Fitting a helical minibinder to an ArsR family regulator

How does a small protein hold on to a surface that is partly oily and partly charged? The site here mixes aromatic rings and prolines with acidic side chains and loop backbone. A binder has to cover the nonpolar patches without leaving buried polar groups short of partners.

The target is an ArsR family transcriptional regulator from Alphaproteobacteria, or possibly one domain of it: MIWPVRQVATEKRRLEVLRYLASVGGYEANASLIKEHLRYVGVPTSGDELDACLMWLADFDLVIPRRFVYSANAGQSSELIVRVTETGRDVAQGYQAVPGIMQPDP

The starting binder has 86 residues: SLEAFALLVFRRFIRRYASGAKGSLRKLEKRALSKGKRKLYYRKYSEYYEDFRSFFEEYRDRLSPEDVERAESFLRLIEKFLERLQ

Folding the sequences together gives this model.
């Protein structure tokens, strides 16, 4: 896929993660819900793609991913919970722009 | 064609981002308070710069003079941002 087309998909994924988290009560959700939202808005995302997206956003202090580990009958389990920051909410709403993230429509 | 579509996307890309990028990059620079954060931003935007530059240089002869100037202006903004991070 030629770079401009690939980059637009990547930038839309980043925006839509921020927009979803900004829309939910408490400003946080688990990774499974984030993936469902991305599928719903037309940016189907693998687990590896979501991890890369979240790491990129966290590096700019736009989200805070946290992994919780707990015991279960079959051994240890983990859950990834992601919270959007105040700056991440500003980006989702278009009050601030970051090159590498698609800007929302006015 | 695939190339024509990529050029359409690129033209919209440079018009959307180039005009507002200066202020956005200035804000990011102000947030890069630690040496680790500056190194992280440098790495990410160096990759972005190289991808953008590579596509632009390959296809510049198929762009209008106005779009060439927009792309060059955007590249200069990223270059200055990267210099200030070092």
């Amino acid at each position: 896929m030629i770079w401009p087309v690939r980059q637009v998909a990547t930038e839309k994924r980043r925006l839509e993660v921020l927009r979803y988290l900004a829309s939910v009560g408490g400003y946080e959700a688990n990774a499974s819900l984030i993936k469902e939202h991305l599928r719903y808005v037309g940016v189907p995302t693998s687990g590896d793609e979501l991890d890369a997206c979240l790491m990129w956003l966290a590096d700019f202090d736009l989200v805070i991913p946290r992994r919780f580990v707990y015991s279960a009958n079959a051994g240890q389990s983990s859950e990834l919970i992601v919270r959007v920051t105040e700056t991440g909410r500003d980006v989702a709403q278009g009050y601030q722009a970051v090159p590498g993230i698609m800007q929302p429509d006015p | 064609s695939l190339e024509a579509f990529a050029l359409l996307v690129f033209r919209r890309f440079i018009r959307r981002y180039a005009s507002g990028a200066k202020g956005s990059l200035r804000k990011l620079e102000k947030r890069a308070l630690s040496k680790g954060k500056r190194k992280l931003y440098y790495r990410k935007y160096s990759e972005y710069y190289e991808d953008f530059r590579s596509f632009f240089e390959e296809y510049r002869d198929r762009l209008s003079p106005e779009d060439v100037e927009r792309a060059e202006s955007f590249l200069r903004l990223i270059e200055k941002f990267l210099e200030r991070l070092q």

All structures and binding effects here are computed rather than measured, and they could be mistaken.

The binder meets the target with three helices. Helix 1 lies along the target's I2 to E11 stretch, helix 2 meets the loop from Q96 to P99, and helix 3 runs from D59 and F60 across to W3. Each variant is compared with the reference, the best design so far. Replacements are always in the binder.

What does Y45V/Y48N do? Both tyrosines sit in helix 3. Y45 rests on the target's F60 and P99 and hydrogen-bonds to the P99 backbone, while Y48 lies against the target's W3 and Q7.

Prediction: This variant is far less likely to bind, by the model, which cannot place it on the target with confidence. Two shorter side chains probably leave too much surface uncovered, though their effects cannot be separated here.

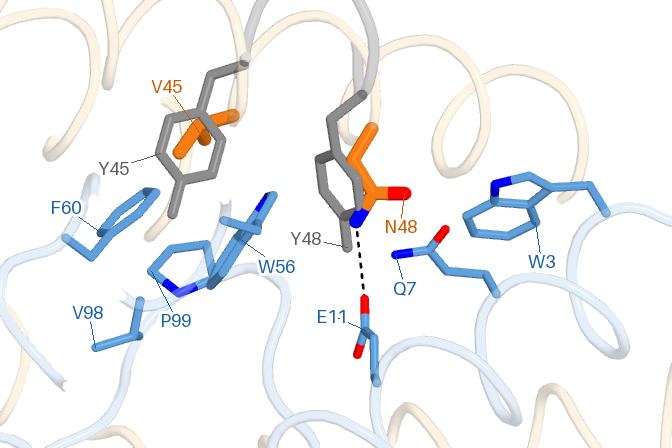
Y45V/Y48N near the target's W3, Q7, F60 and P99, with old side chains in gray, new ones in orange and target residues in blue. Here and below, any dashes link polar atoms that lie close in one sampled model; the description keeps to bonds found in a majority of the models.

How does V9P/R31K/F52Y fare? V9 in helix 1 touches the target's P4 and V8, R31 in helix 2 hydrogen-bonds to its Q96, and F52 in helix 3 leans on its W3.

Prediction: The combination is predicted to impair binding severely. Y52 still meets W3, but P9 loses the target's V8 and K31 only grazes its T87. Proline lacks the backbone NH that a helix needs, making it a plausible but unproven culprit.

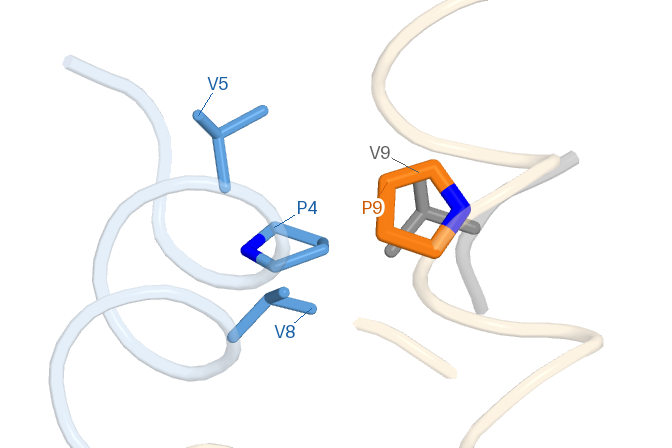
V9P beside the target's P4, V5 and V8.

What about Y17H/S24A? Y17 in helix 1 hydrogen-bonds to the target's E11, and S24 in helix 2 sits against its A97 and P99.

Prediction: The pair is predicted to improve binding and becomes the reference. A24 keeps both neighbors, while H17 has no consistent partner in this model. Alanine favors helices and may suit that nonpolar spot better than serine, but either replacement could be responsible.

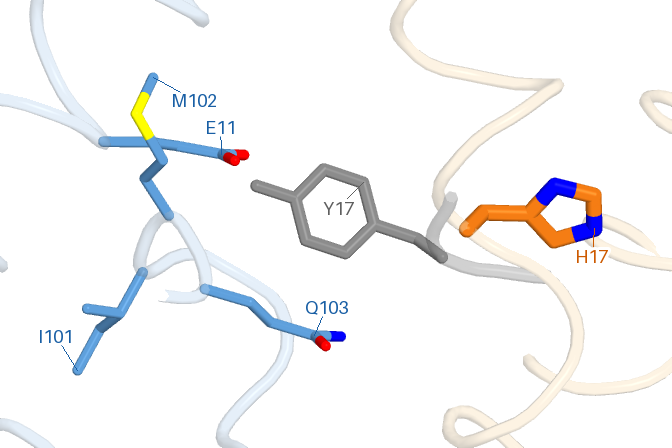
Y17H with the target's E11, I101, M102 and Q103.

What happens with L25F? This helix 2 leucine touches the target's P99.

Prediction: The variant is more likely to bind, by the model, and is carried forward. F25 stays on P99, although the binder's L28 loses contact with the target's V98. Aromatic faces stack well on proline rings, which may explain the gain.

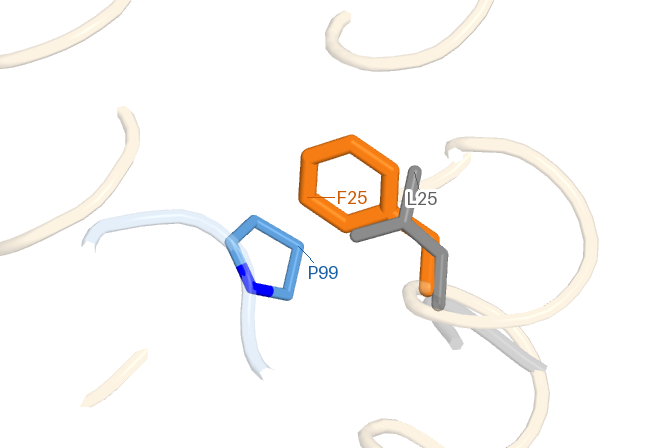
L25F next to the target's P99.

Does E3F/H17V make a difference? Both positions are in helix 1, where E3 brushes the target's I2 and H17 lightly touches its E11 and Q103.

Prediction: Modelled binding is about the same, so the reference stays. Neither new side chain finds a lasting contact, and nonpolar groups presumably add little when they cover nothing.

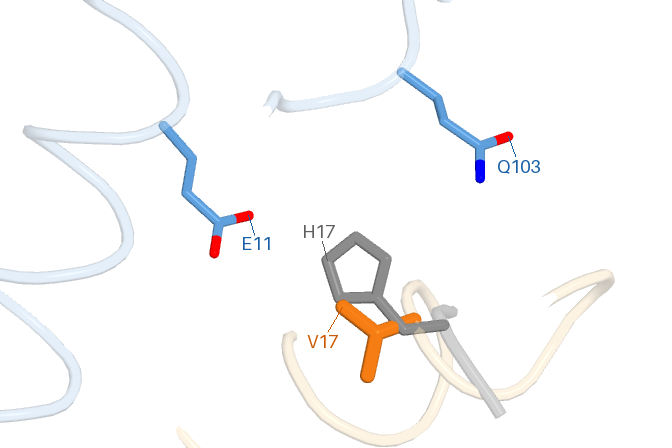
H17V near the target's E11 and Q103.

What follows from F13I? The helix 1 ring lies across the target's Q7, V8 and E11.

Prediction: The variant is about as likely to bind, by the model, and is not kept. I13 meets the target's P4 and V8 instead. The binder's D51 gains a hydrogen bond to W3, while its Y48 loses one it had formed with E11. These trades may roughly cancel.

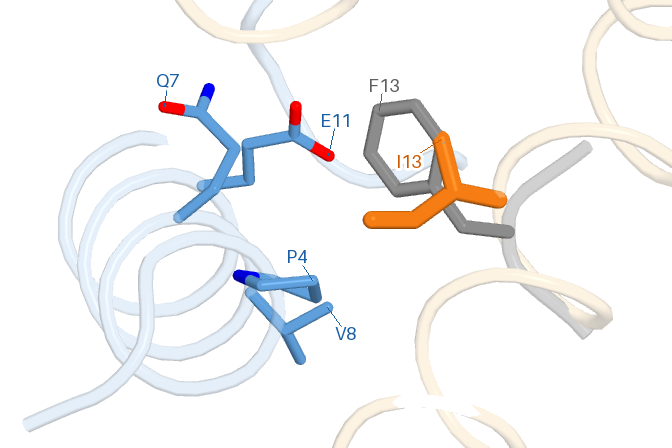
F13I among the target's P4, Q7, V8 and E11.

How does the site respond to F5W/R16E/L28Y? In helix 1, F5 touches the target's V5 and R16 forms a salt bridge with its D105. L28 in helix 2 rests on its F60.

Prediction: Together they are predicted to impair binding, and the reference stands. W5 keeps V5, and Y28 reaches both F60 and V98, but E16 loses the salt bridge. The binder's Y48 also lets go of E11, although R31 and D51 gain polar contacts. A negative charge near D105 may hurt, but this variant does not isolate it.

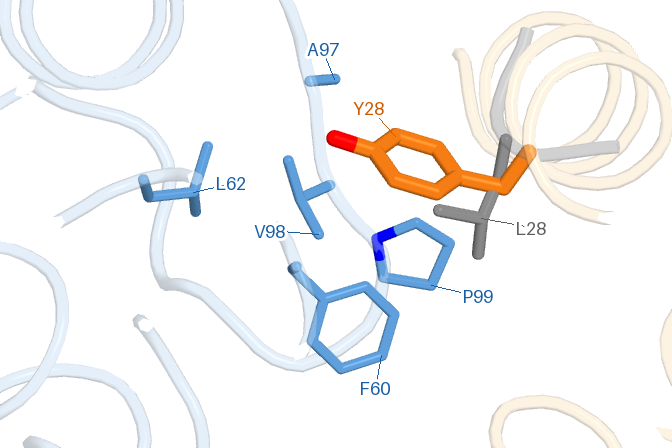
L28Y with the target's F60, L62, A97, V98 and P99.

What comes of Y45I/F52I in helix 3? Y45 spans the target's F60 and P99 and bonds to the P99 backbone, while F52 contacts its W3.

Prediction: The model makes this variant much less likely to bind. I52 still touches W3, but I45 scarcely reaches F60 or P99 and has no hydroxyl for the hydrogen bond. The binder's F13 and Y48 also lose their hold on E11. The contacts point more to position 45 than to 52.

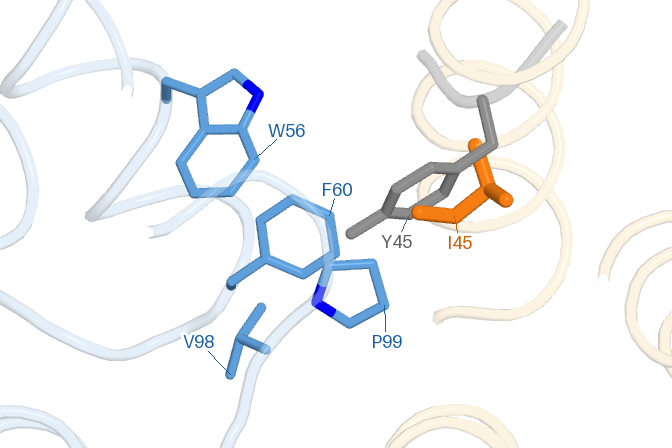
Y45I facing the target's W56, F60, V98 and P99.

And R16L/Y45D/Y48M? R16 pairs with the target's D105 and Y45 sits on its F60 and P99. Y48 covers the target's W3 and Q7 and hydrogen-bonds to E11.

Prediction: A large loss of binding is predicted, with no reliable placement of the binder. A salt bridge and both rings go at once, and aspartate is probably a poor match for the nonpolar patch at position 45.

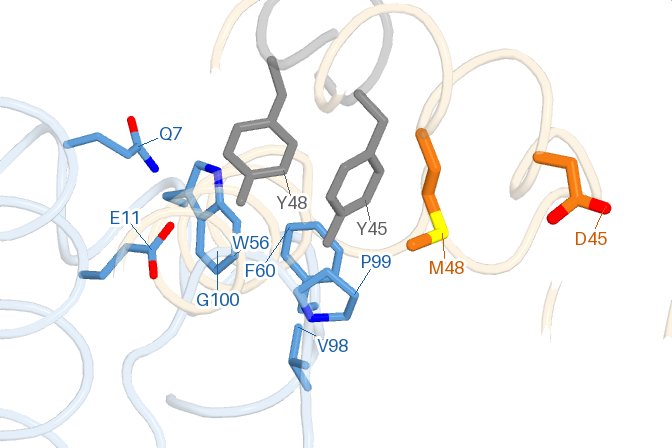
Y45D/Y48M laid onto the earlier design's pose, near the target's Q7, E11, F60 and P99.

Where does K27F/D51N/F52I lead? K27 in helix 2 only skims the target's Q96, while D51 and F52 in helix 3 both touch its W3.

Prediction: This set is more likely to bind, by the model, and becomes the reference. F27 settles against Q96, and N51 and I52 both keep W3. The binder's Y48 now lies on P99 and hydrogen-bonds to the G100 backbone, and R16 gains a backbone hydrogen bond with Q103. A closer fit along the target's loop may be the reason, though no single replacement can take the credit. Since F52I is tolerated here, Y45I looks the likelier cause of the loss with Y45I/F52I.

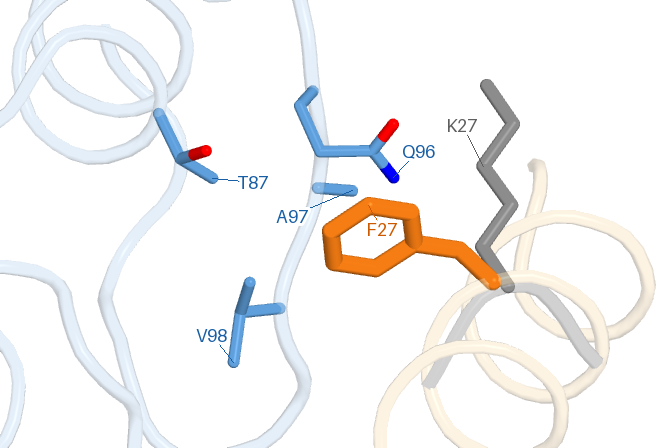
K27F beside the target's T87, Q96, A97 and V98.

What is the effect of R16Q/A24I? R16 hydrogen-bonds with the target's Q103 and pairs with its D105, and A24 contacts its A97 and P99.

Prediction: Computed binding hardly changes, and the reference is retained. I24 keeps both neighbors. Q16 holds a backbone hydrogen bond to Q103 but gives up the salt bridge, and the binder's Y48 loses its bonds to E11 and G100. The contacts do not explain why these losses cost so little.

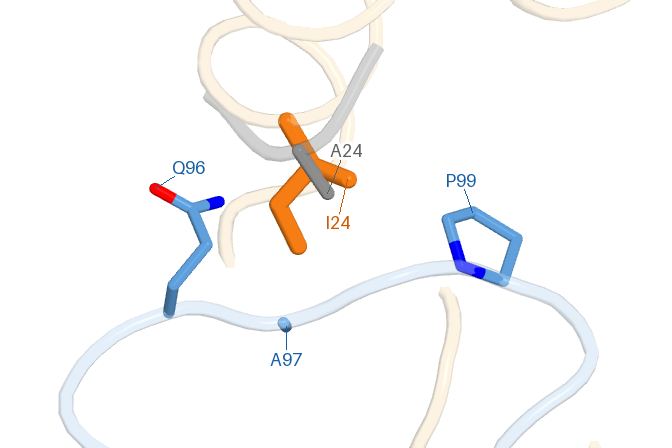
A24I against the target's Q96, A97 and P99.

What does F13Y change? In the current reference, F13 touches the target's W3, Q7, V8 and E11.

Prediction: The variant is neither more nor less likely to bind, by the model, and is set aside. Y13 hydrogen-bonds to E11 but leaves W3 and V8, while the binder's Y48 loses Q7 and its own bond to E11. One tyrosine seems simply to take over the other's partner.

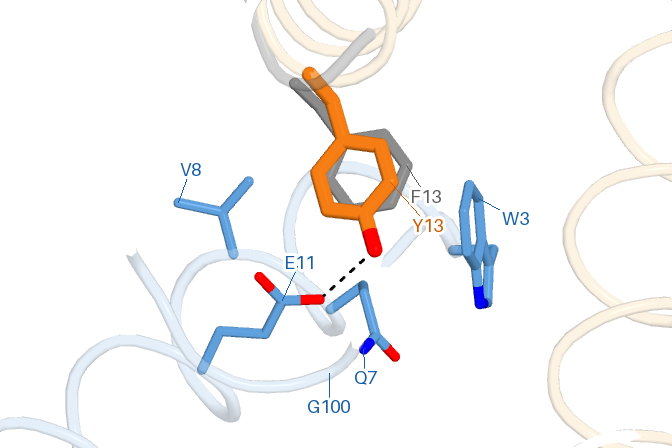
F13Y with the target's W3, Q7, V8 and E11.

How about L2N/E3N/Y45E? L2 and E3, at the start of helix 1, just brush the target's I2. Y45 has its usual contacts with F60 and P99.

Prediction: These replacements are predicted to impair binding and are dropped. Both asparagines remain marginal, while E45 makes only faint contact with F60 and P99. The binder's F27 gains T87 and V98, but Y48 loses its bond to G100. Trading a ring for a charge on this nonpolar patch is the likeliest cause.

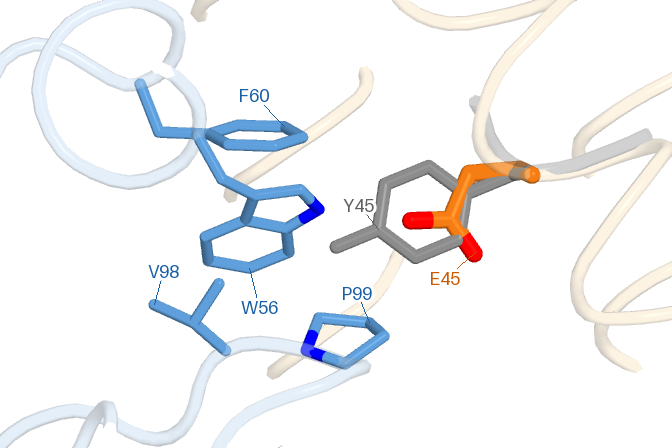
Y45E near the target's W56, F60, V98 and P99.

What does the model make of Y45V/N51W? Along helix 3, Y45 lies on the target's F60 and P99, and N51 lies on its W3.

Prediction: Binding becomes far less likely, by the model, so the reference holds. W51 touches W3, but V45 has no stable contact, and the binder's R16, K44 and Y48 each lose an interaction. Valine is probably too short to span the patch, though the bulky tryptophan could also contribute.

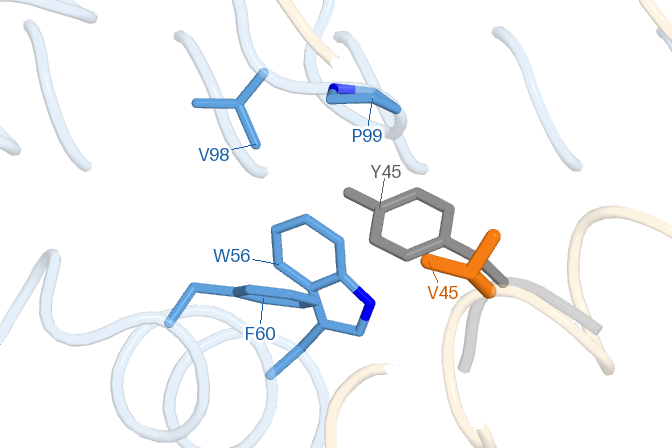
Y45V opposite the target's W56, F60, V98 and P99.

Does K37Y matter? This helix 3 lysine hydrogen-bonds to the backbone of the target's D59 and forms a salt bridge with its D61.

Prediction: Binding is predicted to stay much the same, and the variant is not adopted. Y37 lies against D61 and hydrogen-bonds to it, which apparently makes up for the lost charge pair.

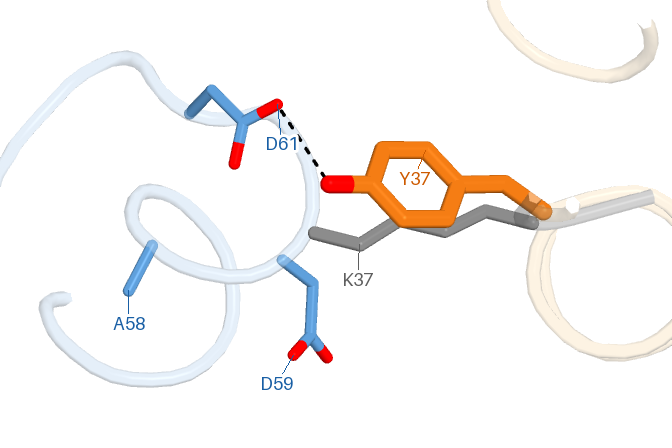
K37Y beside the target's A58, D59 and D61.

What happens with Y45R on its own? The tyrosine it replaces touches the target's F60 and P99 and hydrogen-bonds to the P99 backbone.

Prediction: This single replacement is predicted to impair binding greatly and is discarded. R45 keeps both the contact and the hydrogen bond with P99, but loses F60. The binder's Y48 also loses P99 and its bonds to E11 and G100, while F27 gains T87 and V98. The hydrogen bond alone seems insufficient, and the tyrosine ring probably matters for covering F60 and supporting Y48.

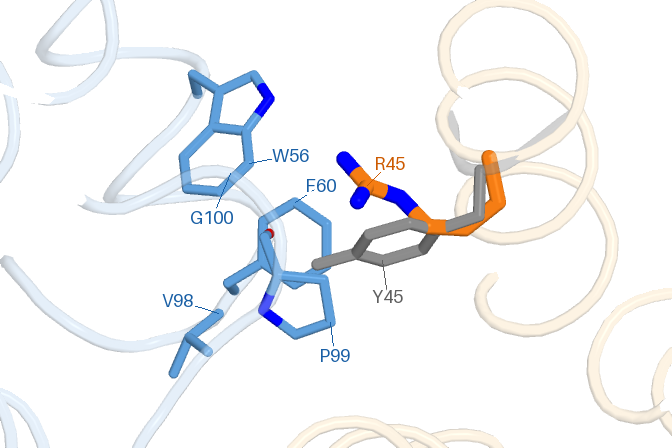
Y45R with the target's W56, F60, P99 and G100.

What does L28V bring? In the current reference, this helix 2 leucine rests on the target's P99.

Prediction: The model finds the two designs about equally likely to bind, so the reference stays. V28 touches both F60 and P99, and the binder's F27 and R31 add contacts, but Y48 slips from P99 and G100. The gains and losses appear to balance.

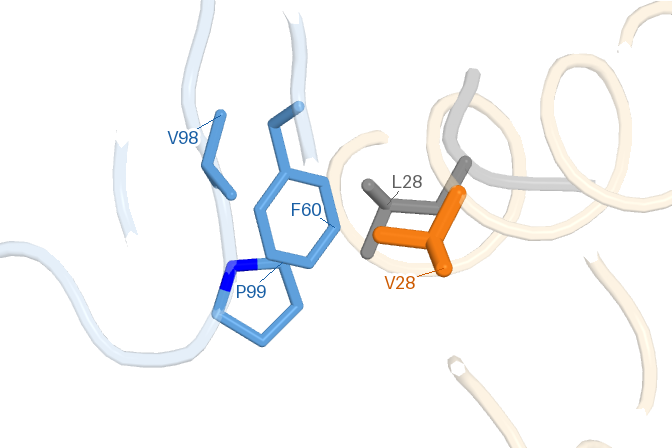
L28V among the target's F60, V98 and P99.

The best design overall carries Y17H/S24A/L25F/K27F/D51N/F52I. It is far more likely to bind than the starting design, by the model, and its interface is predicted with confidence.

Its sequence is: SLEAFALLVFRRFIRRHASGAKGAFRFLEKRALSKGKRKLYYRKYSEYYENIRSFFEEYRDRLSPEDVERAESFLRLIEKFLERLQ

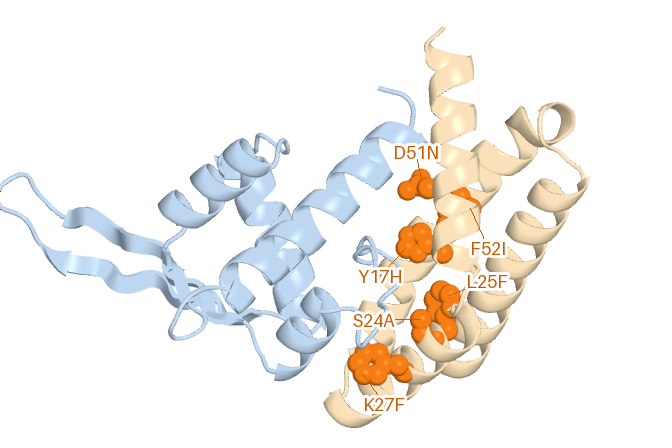
The final complex, with the target in pale blue, the binder in pale orange and side chains that differ from the start as orange spheres.

So what does this target want? Above all, the predictions favor tyrosine at binder position 45, with its ring across the target's F60 and P99 and a hydrogen bond to the P99 backbone. Every variant that replaces it does worse, although only arginine is tested alone. The binder's Y48 extends this core to the target's Q7, E11 and G100. It is never replaced by itself, and some variants lose its hydrogen bonds at little predicted cost.

Along the target's loop, the predictions favor nonpolar side chains from helix 2. F25 on P99 is the one gain traced to a single replacement, while A24 and F27 arrive as parts of favorable sets. At the other end of the site, the binder's V9, F10, I52 and F55 cover the nonpolar surface around the target's W3 and P4.

Other positions are more forgiving in the model. Position 13 accepts phenylalanine, isoleucine or tyrosine, and position 28 accepts leucine or valine. The binder's R16, K37 and K44 pair with the target's D105, D61 and D59, though glutamine at 16 and tyrosine at 37 appear tolerable. The predictions argue most firmly against aliphatic or charged side chains at 45, and more tentatively against proline within helix 1 or an acidic residue facing D105.